Designing a nanobody against an Imm-5-like domain-containing protein

How does a binder grip a surface where greasy side chains lie among charged ones? This mostly helical site on an Imm-5-like domain-containing protein poses that problem: covering its hydrophobic groups can also strip water from nearby acids and bases, which then need new partners.

The target sequence is: MDKLTFLLPEEISLLTKDEVIHRLIRFLSMSPCCLDEGIKDALKILVNYLEENITVFHARKRAFQIHQEAREETDPYKKMIKRACGHIVSTIHVKTHALRAIDYLNKALRLKEGNLHD

The starting nanobody is: EVQLVESGGGLVQPGGSLRLSCAASGSISGALYMAWYRQAPGKGRELVAGIVDDSYTDYADSVKGRFTISRDNAKNTLYLQMNSLRPEDTAVYYCAFIWKRPGTDTKKRYWGQGTLVTVSS

Modelled complex:
């Protein structure tokens, strides 16, 4: 699977946080990675934020919890996915977390592709 | 100011179908979130289906597999296709859109006036 490519840093700088969140939801929903239950949960948090069902404060608490779960994860692939999820949710308070989320998803993809090659 | 107008409600027999439309007075391509809600007599308003762009959809458990949310940017219209209708689907259906407020980083939710759906034999 080819490397995931989202918006460039300079493109992110031209968008509001909510526009970045909207674009991130679209991007991830069209990706095979959205089948992962952790990623689905992170996407739901982004949607709940856009819907105004949760606050930035609530989202920051949830992101902190996800990062703690990632610290405790021993499987390298699952750990990268959990770190990506934490950054997905963290986009709600700082839009540039979207780039870090994609970086971790790409790390996870490299781990998975390594396992598929003999 | 964005105005939303629902249409397509009516009386239908159990098992029937209806298609609700929600026409927006402005472009829907800038909407951050669009959804259908419903309110049955004596009940609170509940989410039925939501959509982000054309890529993310979510449905209430009670309507999964029977209802489909969609949109047409060229017509500035949000749709709800309702199949296999049941008496418990009887409610006033409202569309809601969330836009970014011009000149700020804040959002605003806009509501339609509602369209009545009655499912009765």
């Amino acid at each position: 699977m080819d490397k995931l490519t989202f918006l460039l840093p300079e493109e992110i700088s031209l968008l509001t946080k909510d526009e970045v969140i909207h674009r991130l939801i679209r991007f991830l929903s069209m990706s095979p990675c959205c089948l992962d239950e952790g990623i689905k949960d992170a996407l739901k948090i982004l949607v709940n934020y856009l819907e105004e069902n949760i606050t930035v404060f609530h989202a920051r608490k949830r992101a902190f919890q996800i990062h703690q779960e990632a610290r405790e994860e021993t499987d390298p692939y699952k750990k990268m996915i959990k770190r990506a999820c934490g950054h997905i949710v963290s986009t709600i308070h700082v839009k540039t977390h979207a780039l870090r989320a994609i970086d971790y998803l790409n790390k996870a993809l490299r781990l998975k592709e390594g396992n598929l090659h003999d | 100011e964005v105005q939303l107008v629902e249409s397509g409600g009516g009386l239908v027999q159990p098992g029937g179908s209806l298609r609700l439309s929600c026409a927006a007075s402005g472009s829907i391509s800038g909407a951050l979130y669009m959804a259908w809600y419903r309110q049955a007599p004596g009940k609170g308003r509940e989410l039925v289906a939501g959509i982000v762009d054309d890529s993310y959809t979510d449905y209430a458990d009670s309507v999964k597999g029977r209802f489909t949310i969609s949109r047409d940017n060229a017509k500035n219209t949000l749709y709800l296709q309702m199949n296999s209708l049941r008496p418990e689907d009887t409610a006033v259906y409202y569309c809601a859109f969330i836009w970014k407020r011009p000149g700020t980083d804040t959002k605003k939710r806009y509501w339609g006036q509602g369209t009545l759906v009655t499912v009765s034999s």

All structures and binding effects here are predicted by computation, not measured in experiments. Residues are numbered sequentially along each chain, without an antibody numbering scheme. Each trial alters the best nanobody so far, called the incumbent, and is compared with it.

1. What happens on changing isoleucine 98 to arginine and lysine 107 to leucine in CDR3, the third binding loop? Ile98 rests against target Glu51, while Lys107 forms a salt bridge with target Asp18 and touches Leu50 and Glu52. The pair is expected to reduce affinity, so the starting design stays. The variant cannot be placed reliably on the target. Losing the lysine's charge pairing may contribute, but the trial does not separate the changes.

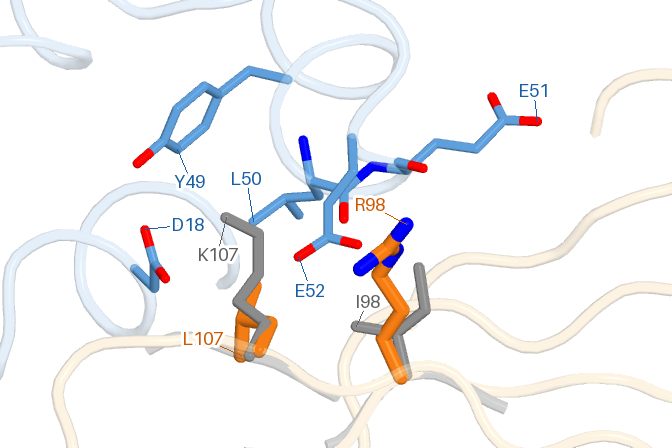
Isoleucine 98 to arginine and lysine 107 to leucine, overlaid on the earlier pose, with old side chains gray, new ones orange and target Asp18, Leu50, Glu51 and Glu52 blue. Dashes in these pictures mark polar contacts in a single prediction; some don't hold up in repeat predictions, and the text doesn't count them.

2. How does CDR2 respond to changing tyrosine 56 to leucine and aspartate 58 to glutamate? Tyr56 lies against target Ile25 and Val47, and Asp58 pairs with target Lys44. The combination is predicted to be damaging and is dropped. Its contacts are uncertain. Leucine may cover the hydrophobic patch less well than a ring, or the longer acid may fit poorly beside the lysine.

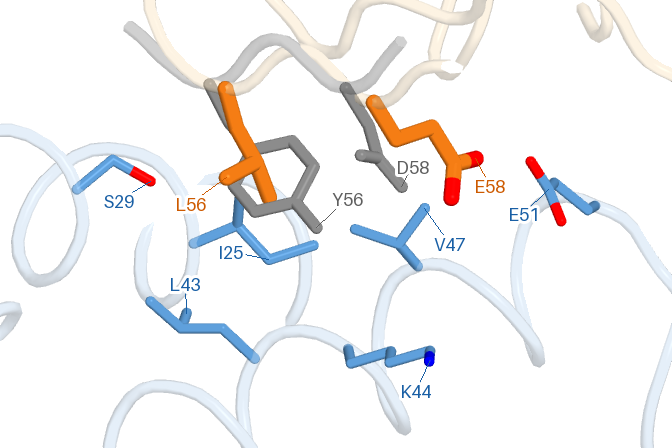
Tyrosine 56 to leucine and aspartate 58 to glutamate, near target Ile25, Lys44 and Val47.

3. What about changing only isoleucine 98 to leucine, at the CDR3 contact with target Glu51? This is expected to reduce affinity, and isoleucine stays. No dependable binding arrangement emerges to explain why. The two side chains match in size but branch differently, which suggests that local shape matters.

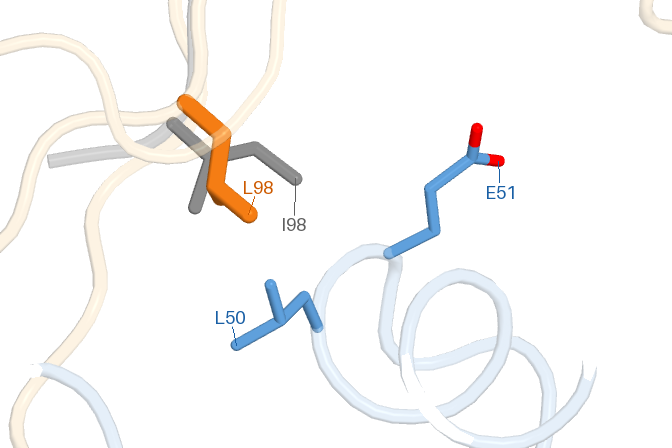
Isoleucine 98 to leucine, beside target Leu50 and Glu51.

4. What follows from changing leucine 32 to isoleucine in CDR1 and lysine 100 to leucine in CDR3? Leu32 touches target Asp18 and His22, and Lys100 touches target Thr16. Together they are expected to enhance affinity greatly, and the variant becomes the incumbent. Ile32 keeps the His22 contact, while Leu100 settles against target Asp18 and Glu19. Hydrogen bonds appear from binder Tyr33, Asp53 and the Gly103 backbone to target Glu51, His22 and Glu19, respectively, although binder Lys107 loses some packing. The loops probably seat better as a whole, but neither change can take the credit alone.

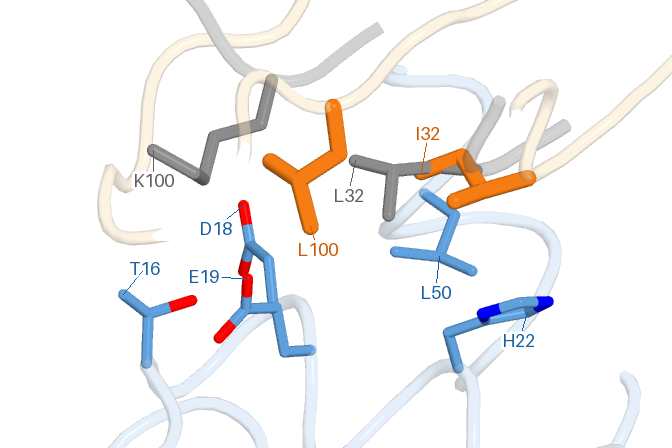
Leucine 32 to isoleucine and lysine 100 to leucine, with target Thr16, Asp18, Glu19 and His22.

5. Does changing threonine 104 to asparagine matter, when this CDR3 residue makes a backbone hydrogen bond to target Thr16? The change is predicted to be damaging and is not kept. Asn104 only grazes Thr16, and the neighboring Gly103 loses its bond to target Glu19, though binder Tyr56 gains contact with target Leu43. Threonine may help hold the loop's backbone in position for bonding.

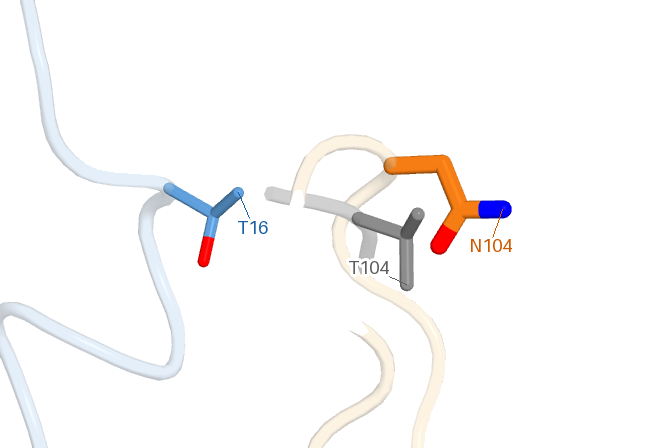
Threonine 104 to asparagine, beside target Thr16.

6. What comes of changing aspartate 53 to isoleucine and serine 55 to isoleucine in CDR2? Asp53 hydrogen-bonds to target His22 and forms a salt bridge with target Arg26, while Ser55 touches target Met30. These changes are expected to reduce affinity sharply, and the incumbent stands. The new contacts cannot be assigned with confidence. Isoleucine can supply neither of the aspartate's polar interactions, a likely cost, and added bulk at 55 could also interfere.

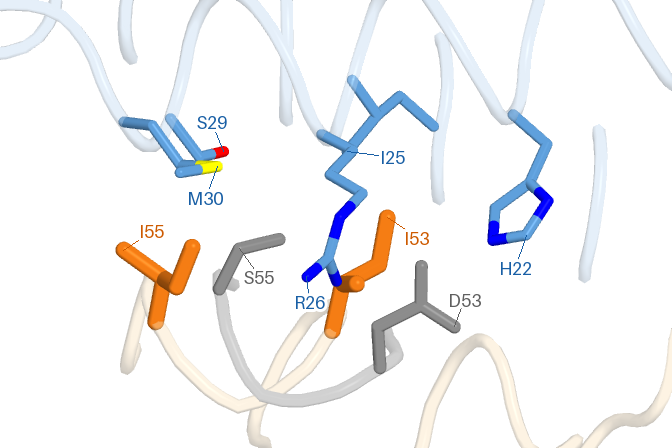
Aspartate 53 and serine 55 each changed to isoleucine, near target His22, Arg26 and Met30.

7. How does the design fare on changing valine 52 to isoleucine and arginine 109 to alanine? Val52 in CDR2 meets target Ile25, and Arg109 in CDR3 hydrogen-bonds to the backbone of target Glu51. Predicted to be severely damaging, the pair is discarded. The modelled placement is unreliable, but alanine's side chain cannot donate that bond and offers no charge to the acidic surface. Crowding at 52 is another possibility.

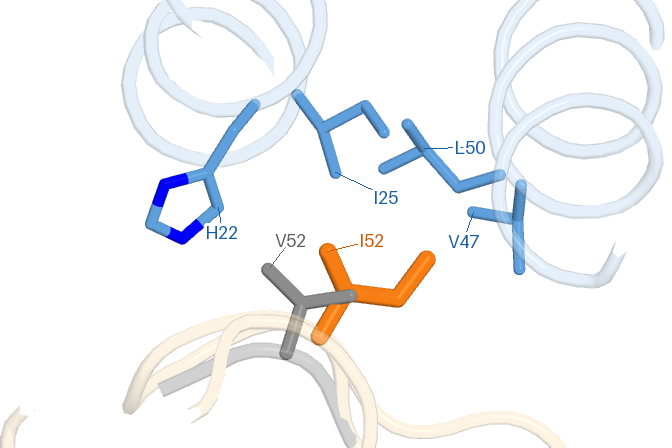
Valine 52 to isoleucine, overlaid on the earlier pose, with target His22, Ile25, Val47 and Leu50.

8. What is the effect of changing tyrosine 33 to arginine and tryptophan 99 to phenylalanine? Tyr33 in CDR1 touches target Val47 and hydrogen-bonds to target Glu51, whereas Trp99 in CDR3 has no lasting target contact. The pair is predicted to be advantageous, and both are carried forward. Arg33 forms a salt bridge with Glu51, and binder Asp105 gains hydrogen bonds to the backbone of target Lys17 and Asp18. Charge pairing is a plausible reason, although Phe99 may help indirectly by reshaping CDR3.

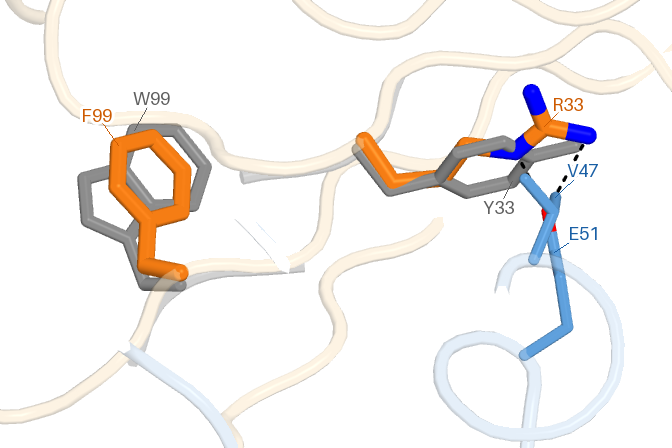
Tyrosine 33 to arginine and tryptophan 99 to phenylalanine, with target Val47 and Glu51.

9. What if the changes are tyrosine 56 to glutamine and leucine 100 to arginine? Tyr56 now covers target Ile25, Leu43 and Val47, and Leu100 lies along target Asp18 and Glu19. This is expected to reduce affinity greatly, so neither is kept. No trustworthy picture of the complex results. Glutamine is probably a poor substitute for a ring on a hydrophobic patch, and any attraction between arginine and the acids appears insufficient to rescue the pair.

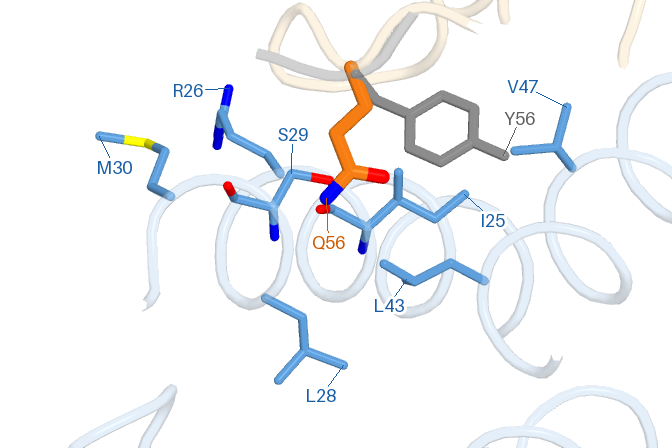
Tyrosine 56 to glutamine, overlaid on the earlier pose, with target Ile25, Leu43 and Val47.

10. Where does changing aspartate 53 to tyrosine and serine 55 to alanine lead? Asp53 bonds to target His22 and Arg26, while Ser55 only brushes target Arg26, Ser29 and Met30. The combination is predicted to be highly damaging and is set aside. Tyr53 still hydrogen-bonds to His22 and touches Arg26, but without a salt bridge, and Ala55 meets Ser29. Binder Tyr56 loses contact with target Ile25, and binder Arg109 loses a salt bridge to target Glu51. The missing charge and extra bulk may together unsettle the interface.

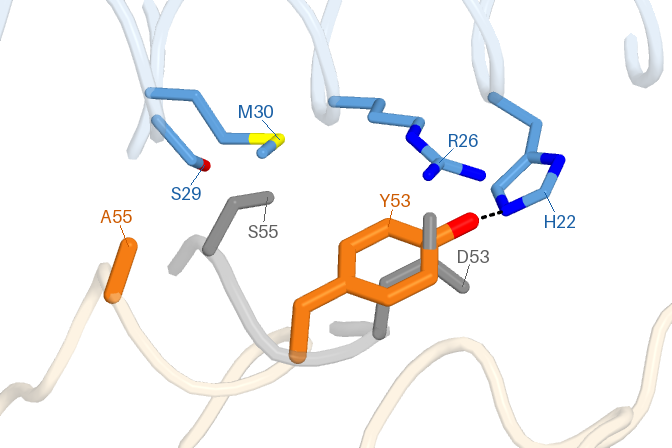
Aspartate 53 to tyrosine and serine 55 to alanine, near target His22, Arg26, Ser29 and Met30.

11. What results from changing serine 55 to arginine and threonine 104 to serine? Ser55 skims target Arg26, Ser29 and Met30, and Thr104 makes its backbone bond to target Thr16. The incumbent stays, as the pair is expected to reduce affinity. Arg55 rests on Met30 and Ser104 preserves the bond, but binder Arg109 loses its salt bridge to target Glu51. A positive charge near target Arg26 may be unwelcome, or serine may loosen CDR3.

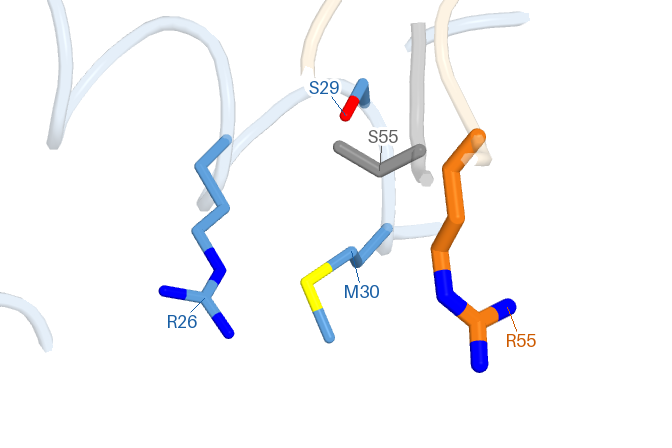
Serine 55 to arginine, beside target Arg26, Ser29 and Met30.

12. What does changing alanine 31 to phenylalanine do, at a CDR1 position with no persistent target contact? It is expected to enhance affinity and joins the incumbent. Phe31 makes no persistent contact either, so the contacts do not explain the result. The ring might steady its own loop.

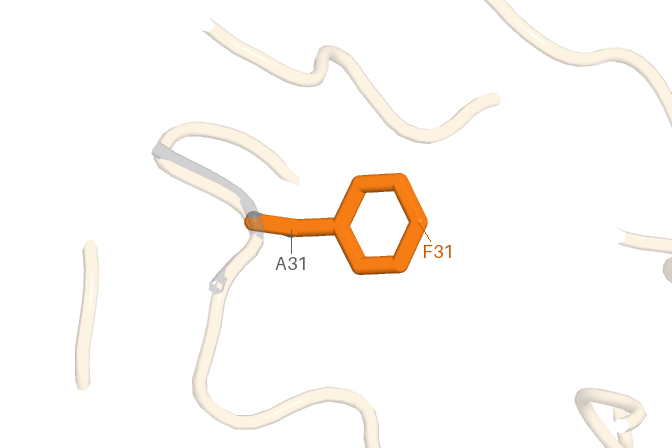
Alanine 31 to phenylalanine, with no target residue near enough to draw.

13. And what of changing proline 102 to leucine, where CDR3 lightly touches target Glu19? This is predicted to be strongly damaging, and proline is retained. Leu102 makes equally faint contact, while binder Asp105 stops resting against target Asp18. Proline restricts the backbone, so it probably serves to shape the loop for its neighbors.

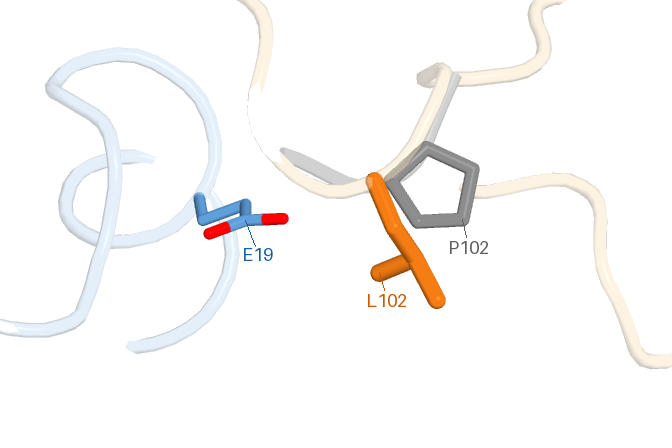
Proline 102 to leucine, beside target Glu19.

14. How does the interface respond to changing tyrosine 56 to tryptophan and glycine 103 to arginine? Tyr56 contacts target Ile25, Ser29, Leu43 and Val47, and the Gly103 backbone bonds to target Glu19. The pair is expected to reduce affinity steeply and is dropped. Trp56 loses Ile25, while Arg103 keeps the backbone bond. Binder Ser55 loses its hold on target Ser29 and Met30, and binder Asp105 its packing against target Asp18. New contacts from binder Tyr37, Lys107 and Arg109 apparently do not compensate. The larger ring may displace CDR2, or CDR3 may need glycine's flexibility.

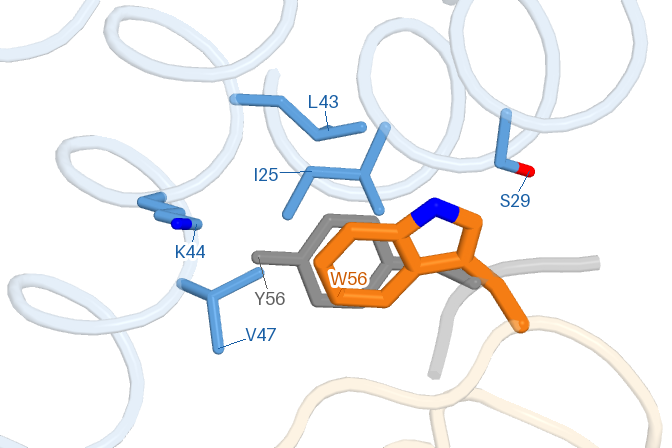
Tyrosine 56 to tryptophan, with target Ile25, Ser29, Leu43 and Val47.

15. What does changing isoleucine 98 to arginine do on its own? Ile98 still lies against target Glu51. The change is predicted to be tolerated, with no clear gain, so the incumbent remains. Arg98 forms salt bridges with target Glu51 and Glu52 and bonds to the Glu51 backbone. However, hydrogen bonds from binder Tyr37 to target Glu51 and from binder Asp105 to target Lys17 disappear, so gains and losses may cancel. This casts suspicion on the Lys107 change in the first trial, though the surrounding design differs.

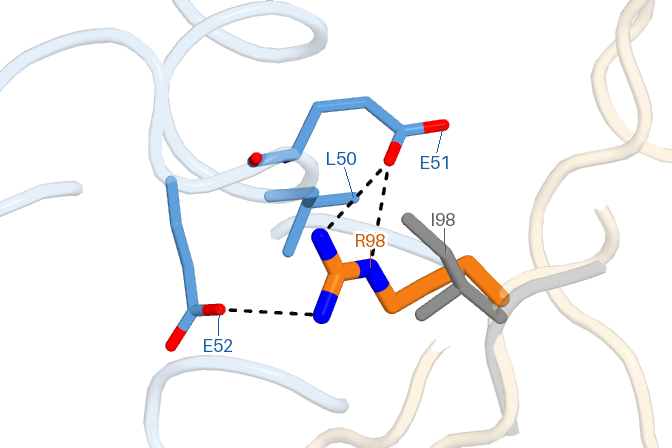
Isoleucine 98 to arginine, beside target Leu50, Glu51 and Glu52.

16. What happens on changing aspartate 105 to asparagine? This CDR3 residue hydrogen-bonds to target Thr16 and the backbone of target Lys17 and Asp18, while sitting near Asp18's like charge. Affinity is expected to stay about the same, and aspartate is kept. Asn105 preserves the bonds and packing without the repulsion, suggesting that hydrogen bonding matters more here than charge.

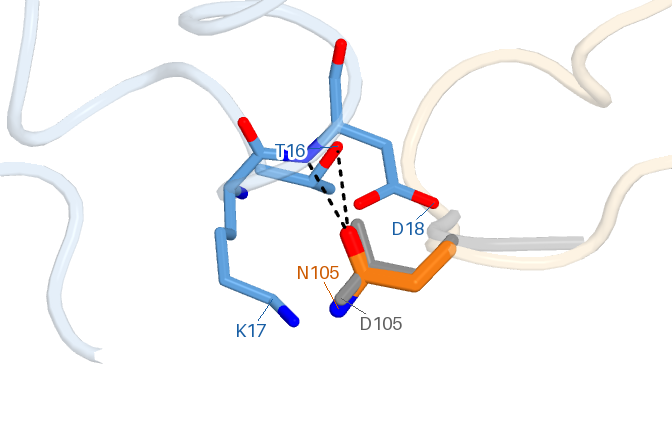
Aspartate 105 to asparagine, with target Thr16, Lys17 and Asp18.

The best design is the incumbent from trial 12. It combines leucine 32 to isoleucine, lysine 100 to leucine, tyrosine 33 to arginine, tryptophan 99 to phenylalanine and alanine 31 to phenylalanine. Together these are expected to enhance affinity greatly over the start, and the interface is modelled with confidence.

Its sequence is: EVQLVESGGGLVQPGGSLRLSCAASGSISGFIRMAWYRQAPGKGRELVAGIVDDSYTDYADSVKGRFTISRDNAKNTLYLQMNSLRPEDTAVYYCAFIFLRPGTDTKKRYWGQGTLVTVSS

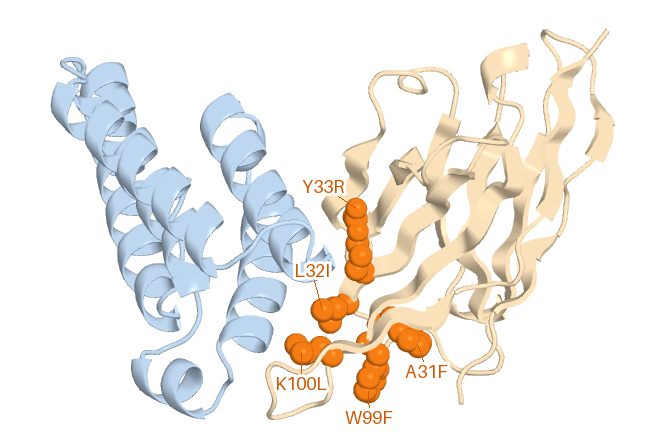
The final complex, with the target pale blue, the binder pale orange and side chains that differ from the start as orange spheres.

What, then, does this target want from a binder? In CDR2, the predictions favor an acid at 53 facing target His22 and Arg26, a small polar serine at 55, and valine at 52 with tyrosine at 56 over the hydrophobic patch around target Ile25. Around target Glu51 they favor arginines at 33 and 109, supported by the binder's framework Tyr37 and by Ile98, where arginine is tolerated but leucine is disfavored. Aliphatic side chains suit 32 and 100, lysine at 107 pairs with target Asp18, and either aspartate or asparagine supplies the hydrogen bonds at 105. Binder Phe31, Pro102 and Thr104 are also preferred, perhaps for loop shape.

The predictions argue against removing the binder's charges at 53, 107 and 109, enlarging 55, replacing the tyrosine at 56 or disturbing the CDR3 stretch from 102 to 104, although many of these lessons rest on paired changes.